# A nanobody against a ChrR cupin-like domain

The target was a ChrR cupin-like domain protein from Gammaproteobacteria, possibly one domain of a longer chain.

Target sequence: MIIPFMKENIKWSKTPFSGVEFCWLSEKTENGRTAILKFDDHAELPLHNHPGWEQIYVLEGRLQINSEIYKTNDFALIEGKTDHSILALEPSKYITISQIEGVNIIE

Its site combined a loop near the N-terminus, neighbouring strands and the C-terminal tail. The binder was a 116-residue nanobody, numbered sequentially here and not by an antibody scheme.

Starting binder: EVQLVESGGGLVQAGGSLRLSCAASGSISSVENAGWYRQAPGKQRVVVASILPGGFLIYSNSVKGRFTISRDNAKNTVYLQMNSLKPEDTAVYYCWLVDDDGDDYWGQGTQVTVSS

Structure prediction before any mutation:
Amino acid sequence: MIIPFMKENIKWSKTPFSGVEFCWLSEKTENGRTAILKFDDHAELPLHNHPGWEQIYVLEGRLQINSEIYKTNDFALIEGKTDHSILALEPSKYITISQIEGVNIIE
Amino acid sequence: EVQLVESGGGLVQAGGSLRLSCAASGSISSVENAGWYRQAPGKQRVVVASILPGGFLIYSNSVKGRFTISRDNAKNTVYLQMNSLKPEDTAVYYCWLVDDDGDDYWGQGTQVTVSS
Repeated sequence: MIIPFMKENIKWSKTPFSGVEFCWLSEKTENGRTAILKFDDHAELPLHNHPGWEQIYVLEGRLQINSEIYKTNDFALIEGKTDHSILALEPSKYITISQIEGVNIIE
Repeated sequence: EVQLVESGGGLVQAGGSLRLSCAASGSISSVENAGWYRQAPGKQRVVVASILPGGFLIYSNSVKGRFTISRDNAKNTVYLQMNSLKPEDTAVYYCWLVDDDGDDYWGQGTQVTVSS
């Protein structure tokens, strides 16, 4: 069974982080859930972690994840409970797959 | 114009509990996203808890396991249950709501003071 999601059906939802919006591309499954995120110029996700792994594939722009800069077609696997922050150095978008839903913000 | 009315703040002893409520005043379509932020004296406003579409939860590590965000969509109301309160939780707490048209709204803030 194929469950499609066409780009025309993207509806951006606000996050609690200014300039960062997202859309679910898939339903939650035992194998994770996929979202697309977009960042305005210099929008930021503060230091946080997840209980499970996350996979990030950059679609456009430039994003600093911790000490490394990721550009279009770059990829990161982030192991569970790994602290990371994300800063858009220009308007950016990425797809993410999260194993286990939830965000723990590190104060 | 839509206004958010926060309630449930106040003075409480360490170890105590409070339940914050945030209800929309006026005409609002259904709530899509909700959150609670806090601002301690001399500090920036930071997100404490948020509930996003699909029931996706965000918590600050400092409150996880003690605070619970929930919502009642029929009442367009958002709650923050605050248990095991600590003096470090002392802050002004702000409610944030986003309706399904993408418009967001902020409350005026409610003071929570936790004495030792």

At the start, the binder's CDR1, CDR3 and parts of its CDR2 and framework met the target loop around Lys14 and Pro16. CDR2 also reached target Phe22 and Trp24 and, with the adjoining framework, ran along the tail from Glu101 to Glu107.

All structures and binding effects described here were computed, not measured in a laboratory. Each mutant carried one substitution and was compared with the incumbent, the best design up to that point. A substitution was carried forward only if predicted binding improved.

## CDR2 and the residues facing the Lys14 loop

With binder Phe56 changed to Asn, the nanobody was predicted to bind about as strongly. The CDR2 ring had rested against target Trp24, Glu101, Gly102 and Val103. Asn stayed against Glu101 and hydrogen-bonded to the Gly102 backbone, while binder Leu52 lost contact with target Pro16. The polar bond may have offset the lost surface, or the ring may have contributed little.

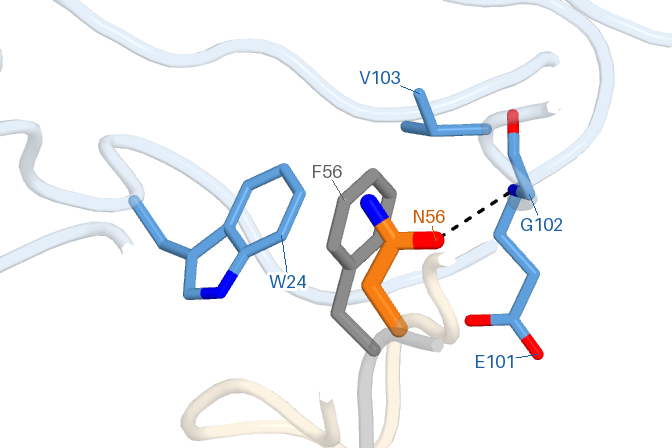
Binder Phe56 to Asn beside target Trp24, Glu101, Gly102 and Val103, with the old side chain gray, the new one orange and target residues blue. Each close-up shows one of several predicted models, with close polar atoms joined by dashes; a bond that most other predictions lack is treated as absent in the text.

Predicted binding after Val98 to Asp, in CDR3, deteriorated sharply. Val had lain against target Lys14, and Asp kept that contact and added a salt bridge. However, binder Trp96 lost target Thr15 and Pro16, and binder Ser50 also lost Pro16. The ion pair apparently could not pay for desolvating a carboxylate and disturbing the neighbouring packing.

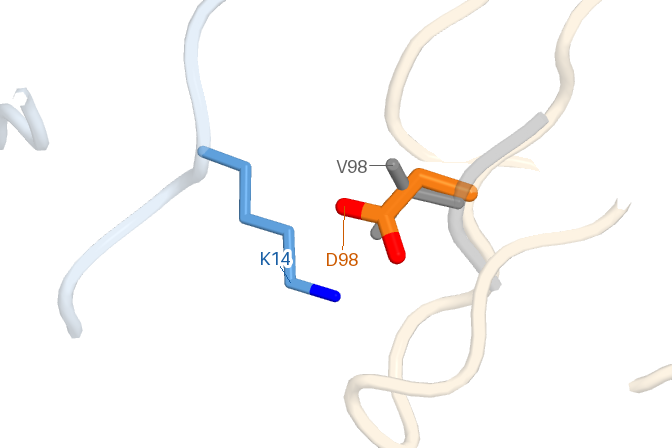
Binder Val98 to Asp, with target Lys14.

As a result of Phe56 to Tyr, predicted affinity was neither gained nor lost. The new ring met the same target residues, Trp24 and Glu101 through Val103, and binder Leu52 again slipped off target Pro16. The added hydroxyl found no evident partner.

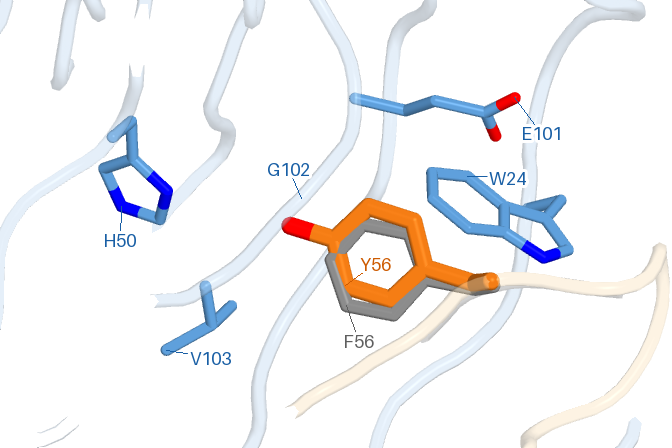
Binder Phe56 to Tyr, with target Trp24, His50, Glu101, Gly102 and Val103.

In the model, binding after Asn33 to Trp, in CDR1, moved steeply downward. Trp kept Asn's hydrogen bond to the target Lys14 backbone and spread across Lys14, Thr15 and Pro16. Binder Asn61 gained a backbone bond to target Asn104, but binder Lys64 lost its bond to that residue. Binder Ser50 also lost target Pro16, and binder Arg38 its salt bridge to target Glu107. The bulky ring probably shifted the way the whole binder sat.

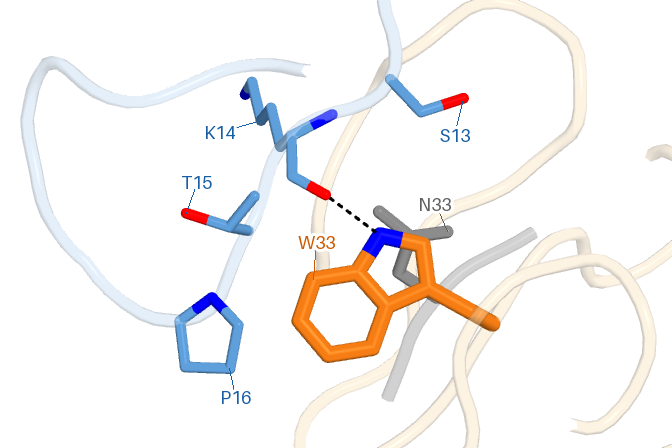
Binder Asn33 to Trp, with target Ser13, Lys14, Thr15 and Pro16.

With Leu57 changed to Lys in CDR2, the binder was expected to hold the target just as strongly. The backbone-to-backbone hydrogen bond with target Val103 persisted, and another formed with Glu101. Binder Phe56 reached target Ile100, while the binder's Arg38 salt bridge and Leu52 contact with target Pro16 lapsed. Position 57 seemed to act through its main chain, leaving the side chain free to vary.

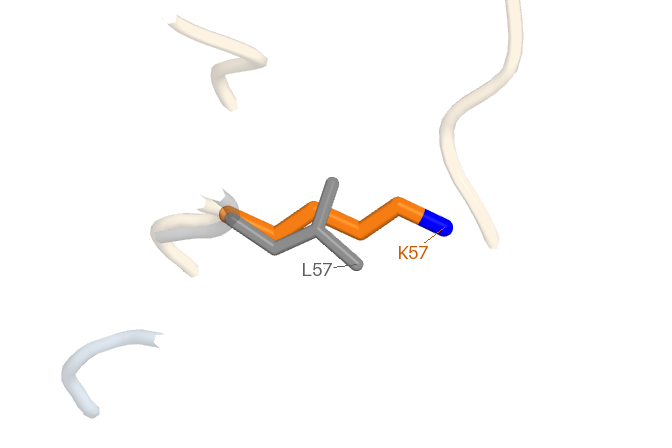
Binder Leu57 to Lys, with no target residue near enough to be drawn.

## CDR3 and its neighbours along the loop

Computed binding after Trp96 to Phe deteriorated greatly. The CDR3 indole had covered target Lys14, Thr15 and Pro16, whereas Phe made no lasting contact with the target, and binder Ser50 lost Pro16 as well. Aromatic character was not enough, which suggested that the reach and breadth of the indole mattered.

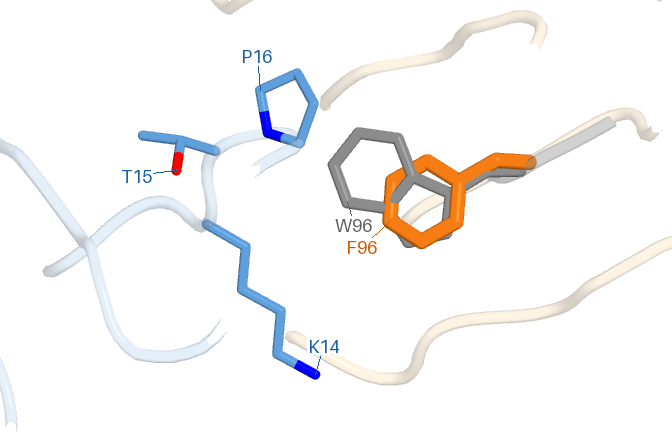
Binder Trp96 to Phe, with target Lys14, Thr15 and Pro16.

As a result of Gly102 to Asn in the binder's CDR3, predicted affinity was gained. Gly had offered only a backbone hydrogen bond to target Lys14. Asn kept it, settled against target Ser13, and bonded to the backbones of Trp12 and Lys14 and to Glu21. An amide can both donate and accept hydrogen bonds, which plausibly suited this polar spot and outweighed the lost bond between binder Glu32 and target Ser13. This mutant became the incumbent.

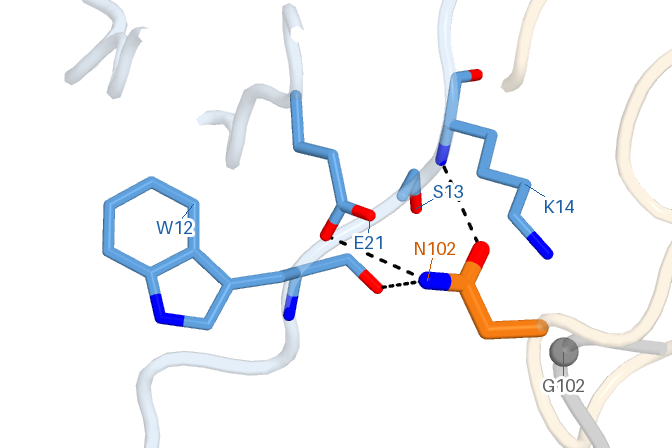
Binder Gly102 to Asn, with target Trp12, Ser13, Lys14 and Glu21.

Modelled binding after Leu52 to Val, in CDR2, moved downward. Leu had spanned target Pro16 and Phe22, but the shorter Val reached only Phe22. Binder Ile58 lost target Phe17, and binder Asn102 lost its bond to target Glu21 while gaining contact with Lys14. Earlier mutants had shed the Leu52 contact with Pro16 at no cost, so the wider loosening seemed the likelier cause.

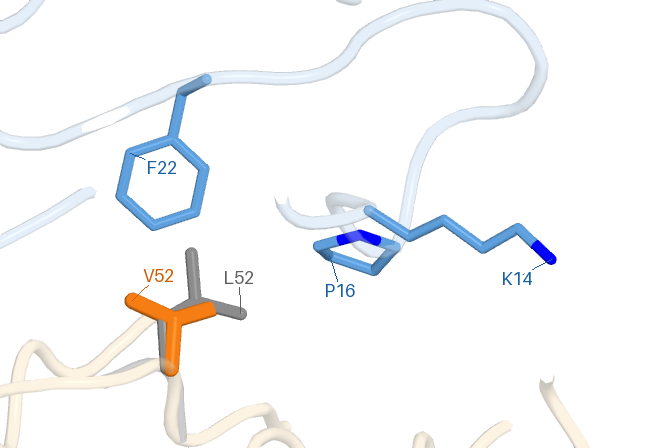
Binder Leu52 to Val, with target Lys14, Pro16 and Phe22.

With Asn33 changed to Tyr, the binder was predicted to bind far less strongly. Tyr preserved the bond to the target Lys14 backbone and leaned on Ser13 and Lys14, but binder Val47, Ser50 and Ile58 lost target Ile105, Pro16 and Phe17, respectively. As with Trp, a large ring here seemed to win local contact at the expense of the surrounding fit.

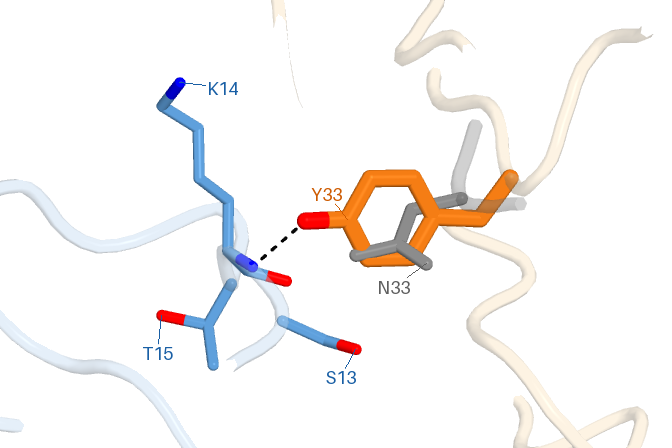
Binder Asn33 to Tyr, with target Ser13, Lys14 and Thr15.

Predicted binding after binder Asn102 to Asp deteriorated. Asp retained the main-chain bond to target Lys14 and lay against that residue, but lost the side-chain hydrogen bonds and the contact with target Ser13. It also placed a negative charge near target Glu21. Because the two side chains are almost identical in shape, the result pointed to the missing donor and to charge repulsion.

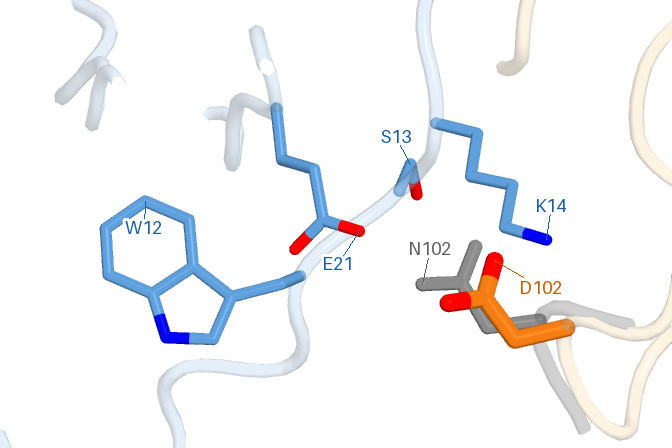
Binder Asn102 to Asp, with target Trp12, Ser13, Lys14 and Glu21.

## Around Pro16, Lys14 and Trp24 of the target

As a result of Ser50 to Met, in CDR2, computed affinity was lost. Both side chains touched target Pro16. With Met, however, binder Val47 lost target Ile105, binder Ile58 lost target Phe17, and binder Asp104 gave up its close packing with target Lys14, although binder Asn102 gained some. The longer side chain probably crowded a space that fitted Ser.

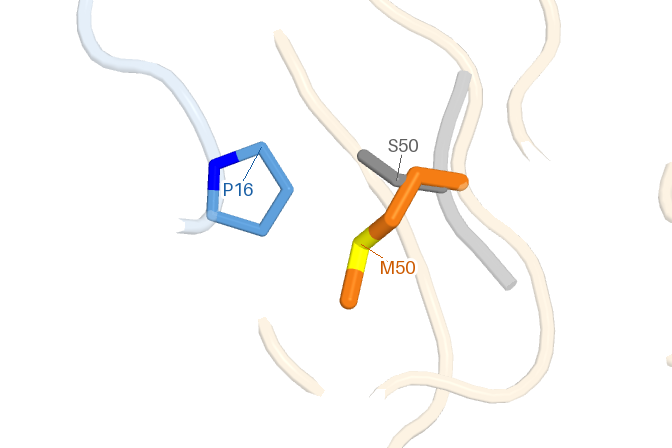
Binder Ser50 to Met, with target Pro16.

In the model, binding after Asp103 to Glu, in CDR3, moved neither up nor down. Each acid only grazed target Lys14, and no other contact changed. An extra methylene appeared to matter little at the edge of the interface.

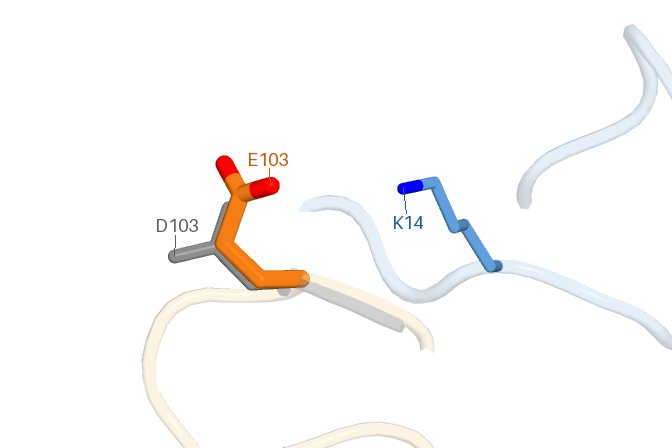
Binder Asp103 to Glu, with target Lys14.

With Phe56 changed to Tyr, this time in the incumbent carrying Asn102, the binder was again predicted to bind about as strongly. Either ring rested on target Trp24, Glu101, Gly102 and Val103, and the rest of the interface was unchanged. The position's tolerance thus held in both backgrounds.

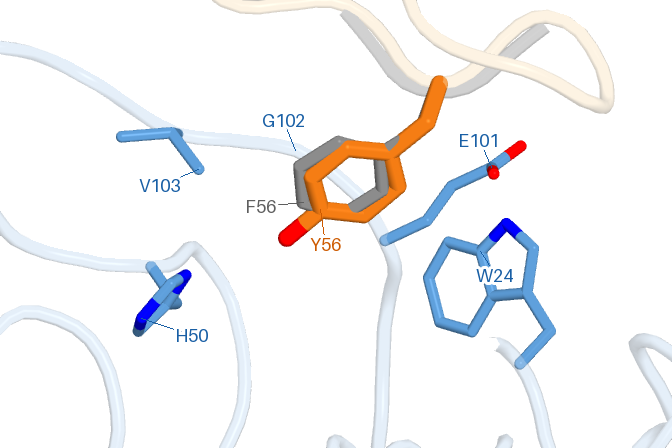
Binder Phe56 to Tyr in the Asn102 background, with target Trp24, His50, Glu101, Gly102 and Val103.

Predicted binding after Pro53 to Ser, in CDR2, improved. Pro had sat against target Phe22 and made a backbone hydrogen bond to target Trp24. Ser gave up Phe22, kept the backbone bond and added a side-chain bond to Trp24. Further off, binder Asn33 bonded to target Ser13, and binder Asn102 closed against target Lys14. The hydroxyl, perhaps helped by a freer backbone, seemed to seat the binder better. This mutant became the incumbent.

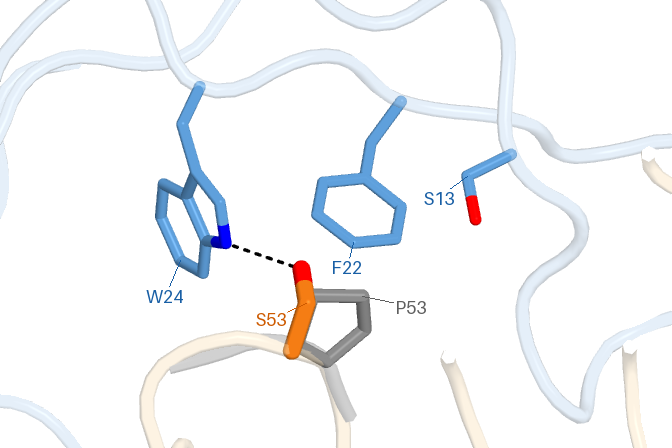
Binder Pro53 to Ser, with target Ser13, Phe22 and Trp24.

As a result of Trp96 to Val, much predicted affinity was lost. Like Phe, Val had no persistent contact in place of the indole's hold on target Lys14, Thr15 and Pro16. Binder Asn33, Val47 and Ile58 also lost target Ser13, Ile105 and Phe17, respectively, though binder Asn61 gained contact with Ile105. Both smaller residues apparently left the loop without its main support.

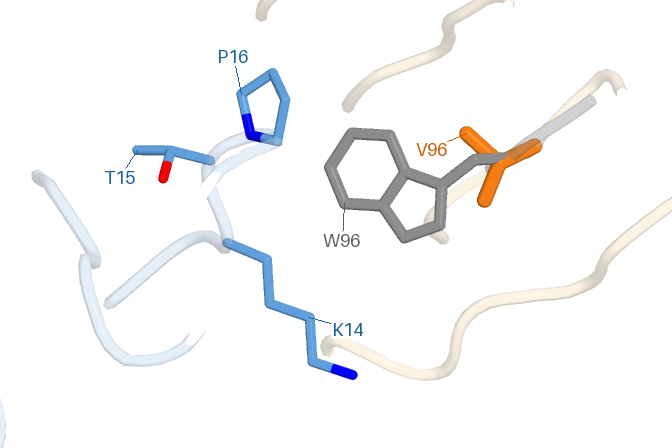
Binder Trp96 to Val, with target Lys14, Thr15 and Pro16.

Modelled binding after binder Asp104 to Glu, in CDR3, stayed about level. Glu still lay against target Lys14 but no longer formed the salt bridge, and binder Asn102 lost its packing against that lysine. The ion pair seemed to be worth little, as is common where water competes for charges.

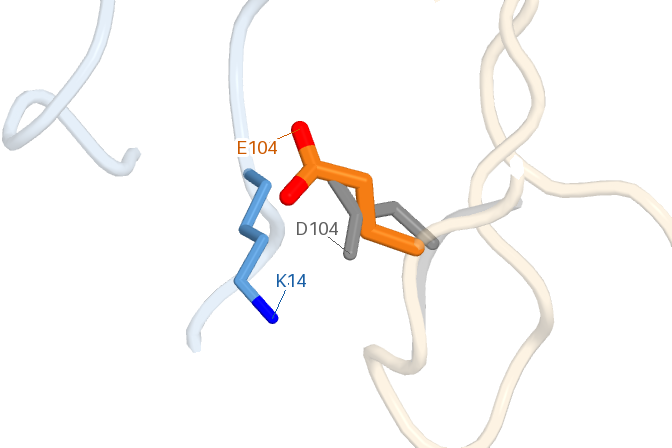
Binder Asp104 to Glu, with target Lys14.

With Ser50 changed to Asp, the binder was expected to bind less strongly. Asp still touched target Pro16, but binder Val47 lost both Pro16 and Ile105, and binder Ile58 lost target Phe17. Met had disturbed the same cluster, suggesting little room for anything larger than Ser. A charge in these nonpolar surroundings may have added to the cost.

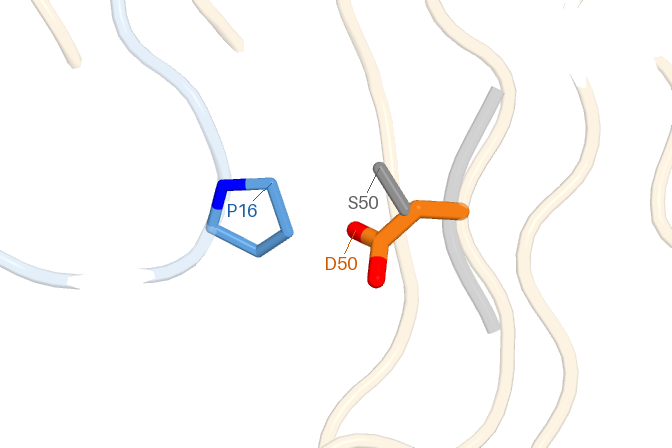
Binder Ser50 to Asp, with target Pro16.

## The whole interface

The best design carried two substitutions, Gly102 to Asn and Pro53 to Ser. It was predicted to bind far better than the starting nanobody, and its interface was modelled with confidence.

Final binder: EVQLVESGGGLVQAGGSLRLSCAASGSISSVENAGWYRQAPGKQRVVVASILSGGFLIYSNSVKGRFTISRDNAKNTVYLQMNSLKPEDTAVYYCWLVDDDNDDYWGQGTQVTVSS

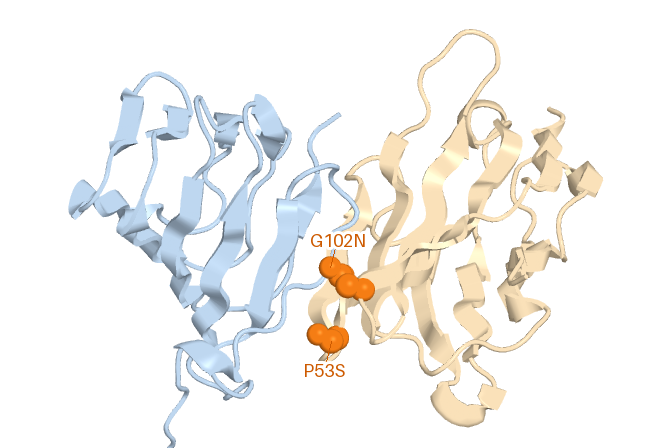
The final complex, with the target pale blue, the binder pale orange and the side chains that differ from the start as orange spheres.

The predictions favored a close, uncrowded fit around the target loop from Lys14 to Phe17. On the binder, that meant a broad Trp at 96, a nonpolar Val at 98, a compact Asn at 33, a small Ser at 50 and Leu in preference to Val at 52. They also favored neutral hydrogen-bonding side chains on the flanks: Asn at 102 for the target's Trp12 and Lys14 backbones and Glu21, and Ser at 53 for target Trp24.

Binder Leu57, Tyr59 and Asn61 paired through their backbones with the target tail, while binder Tyr37, Val47 and Ile58 enclosed target Pro16. Of these, only position 57 was varied, so the importance of the others was inferred from the structure. Binder positions 56, 57, 103 and 104 tolerated the substitutions tried, without predicted gain.

The predictions disfavored large rings at binder position 33, smaller residues at 96, Met at 50, and Asp at 50, 98 or 102. A new salt bridge or extra local contact did not help when it came with looser packing around target Pro16.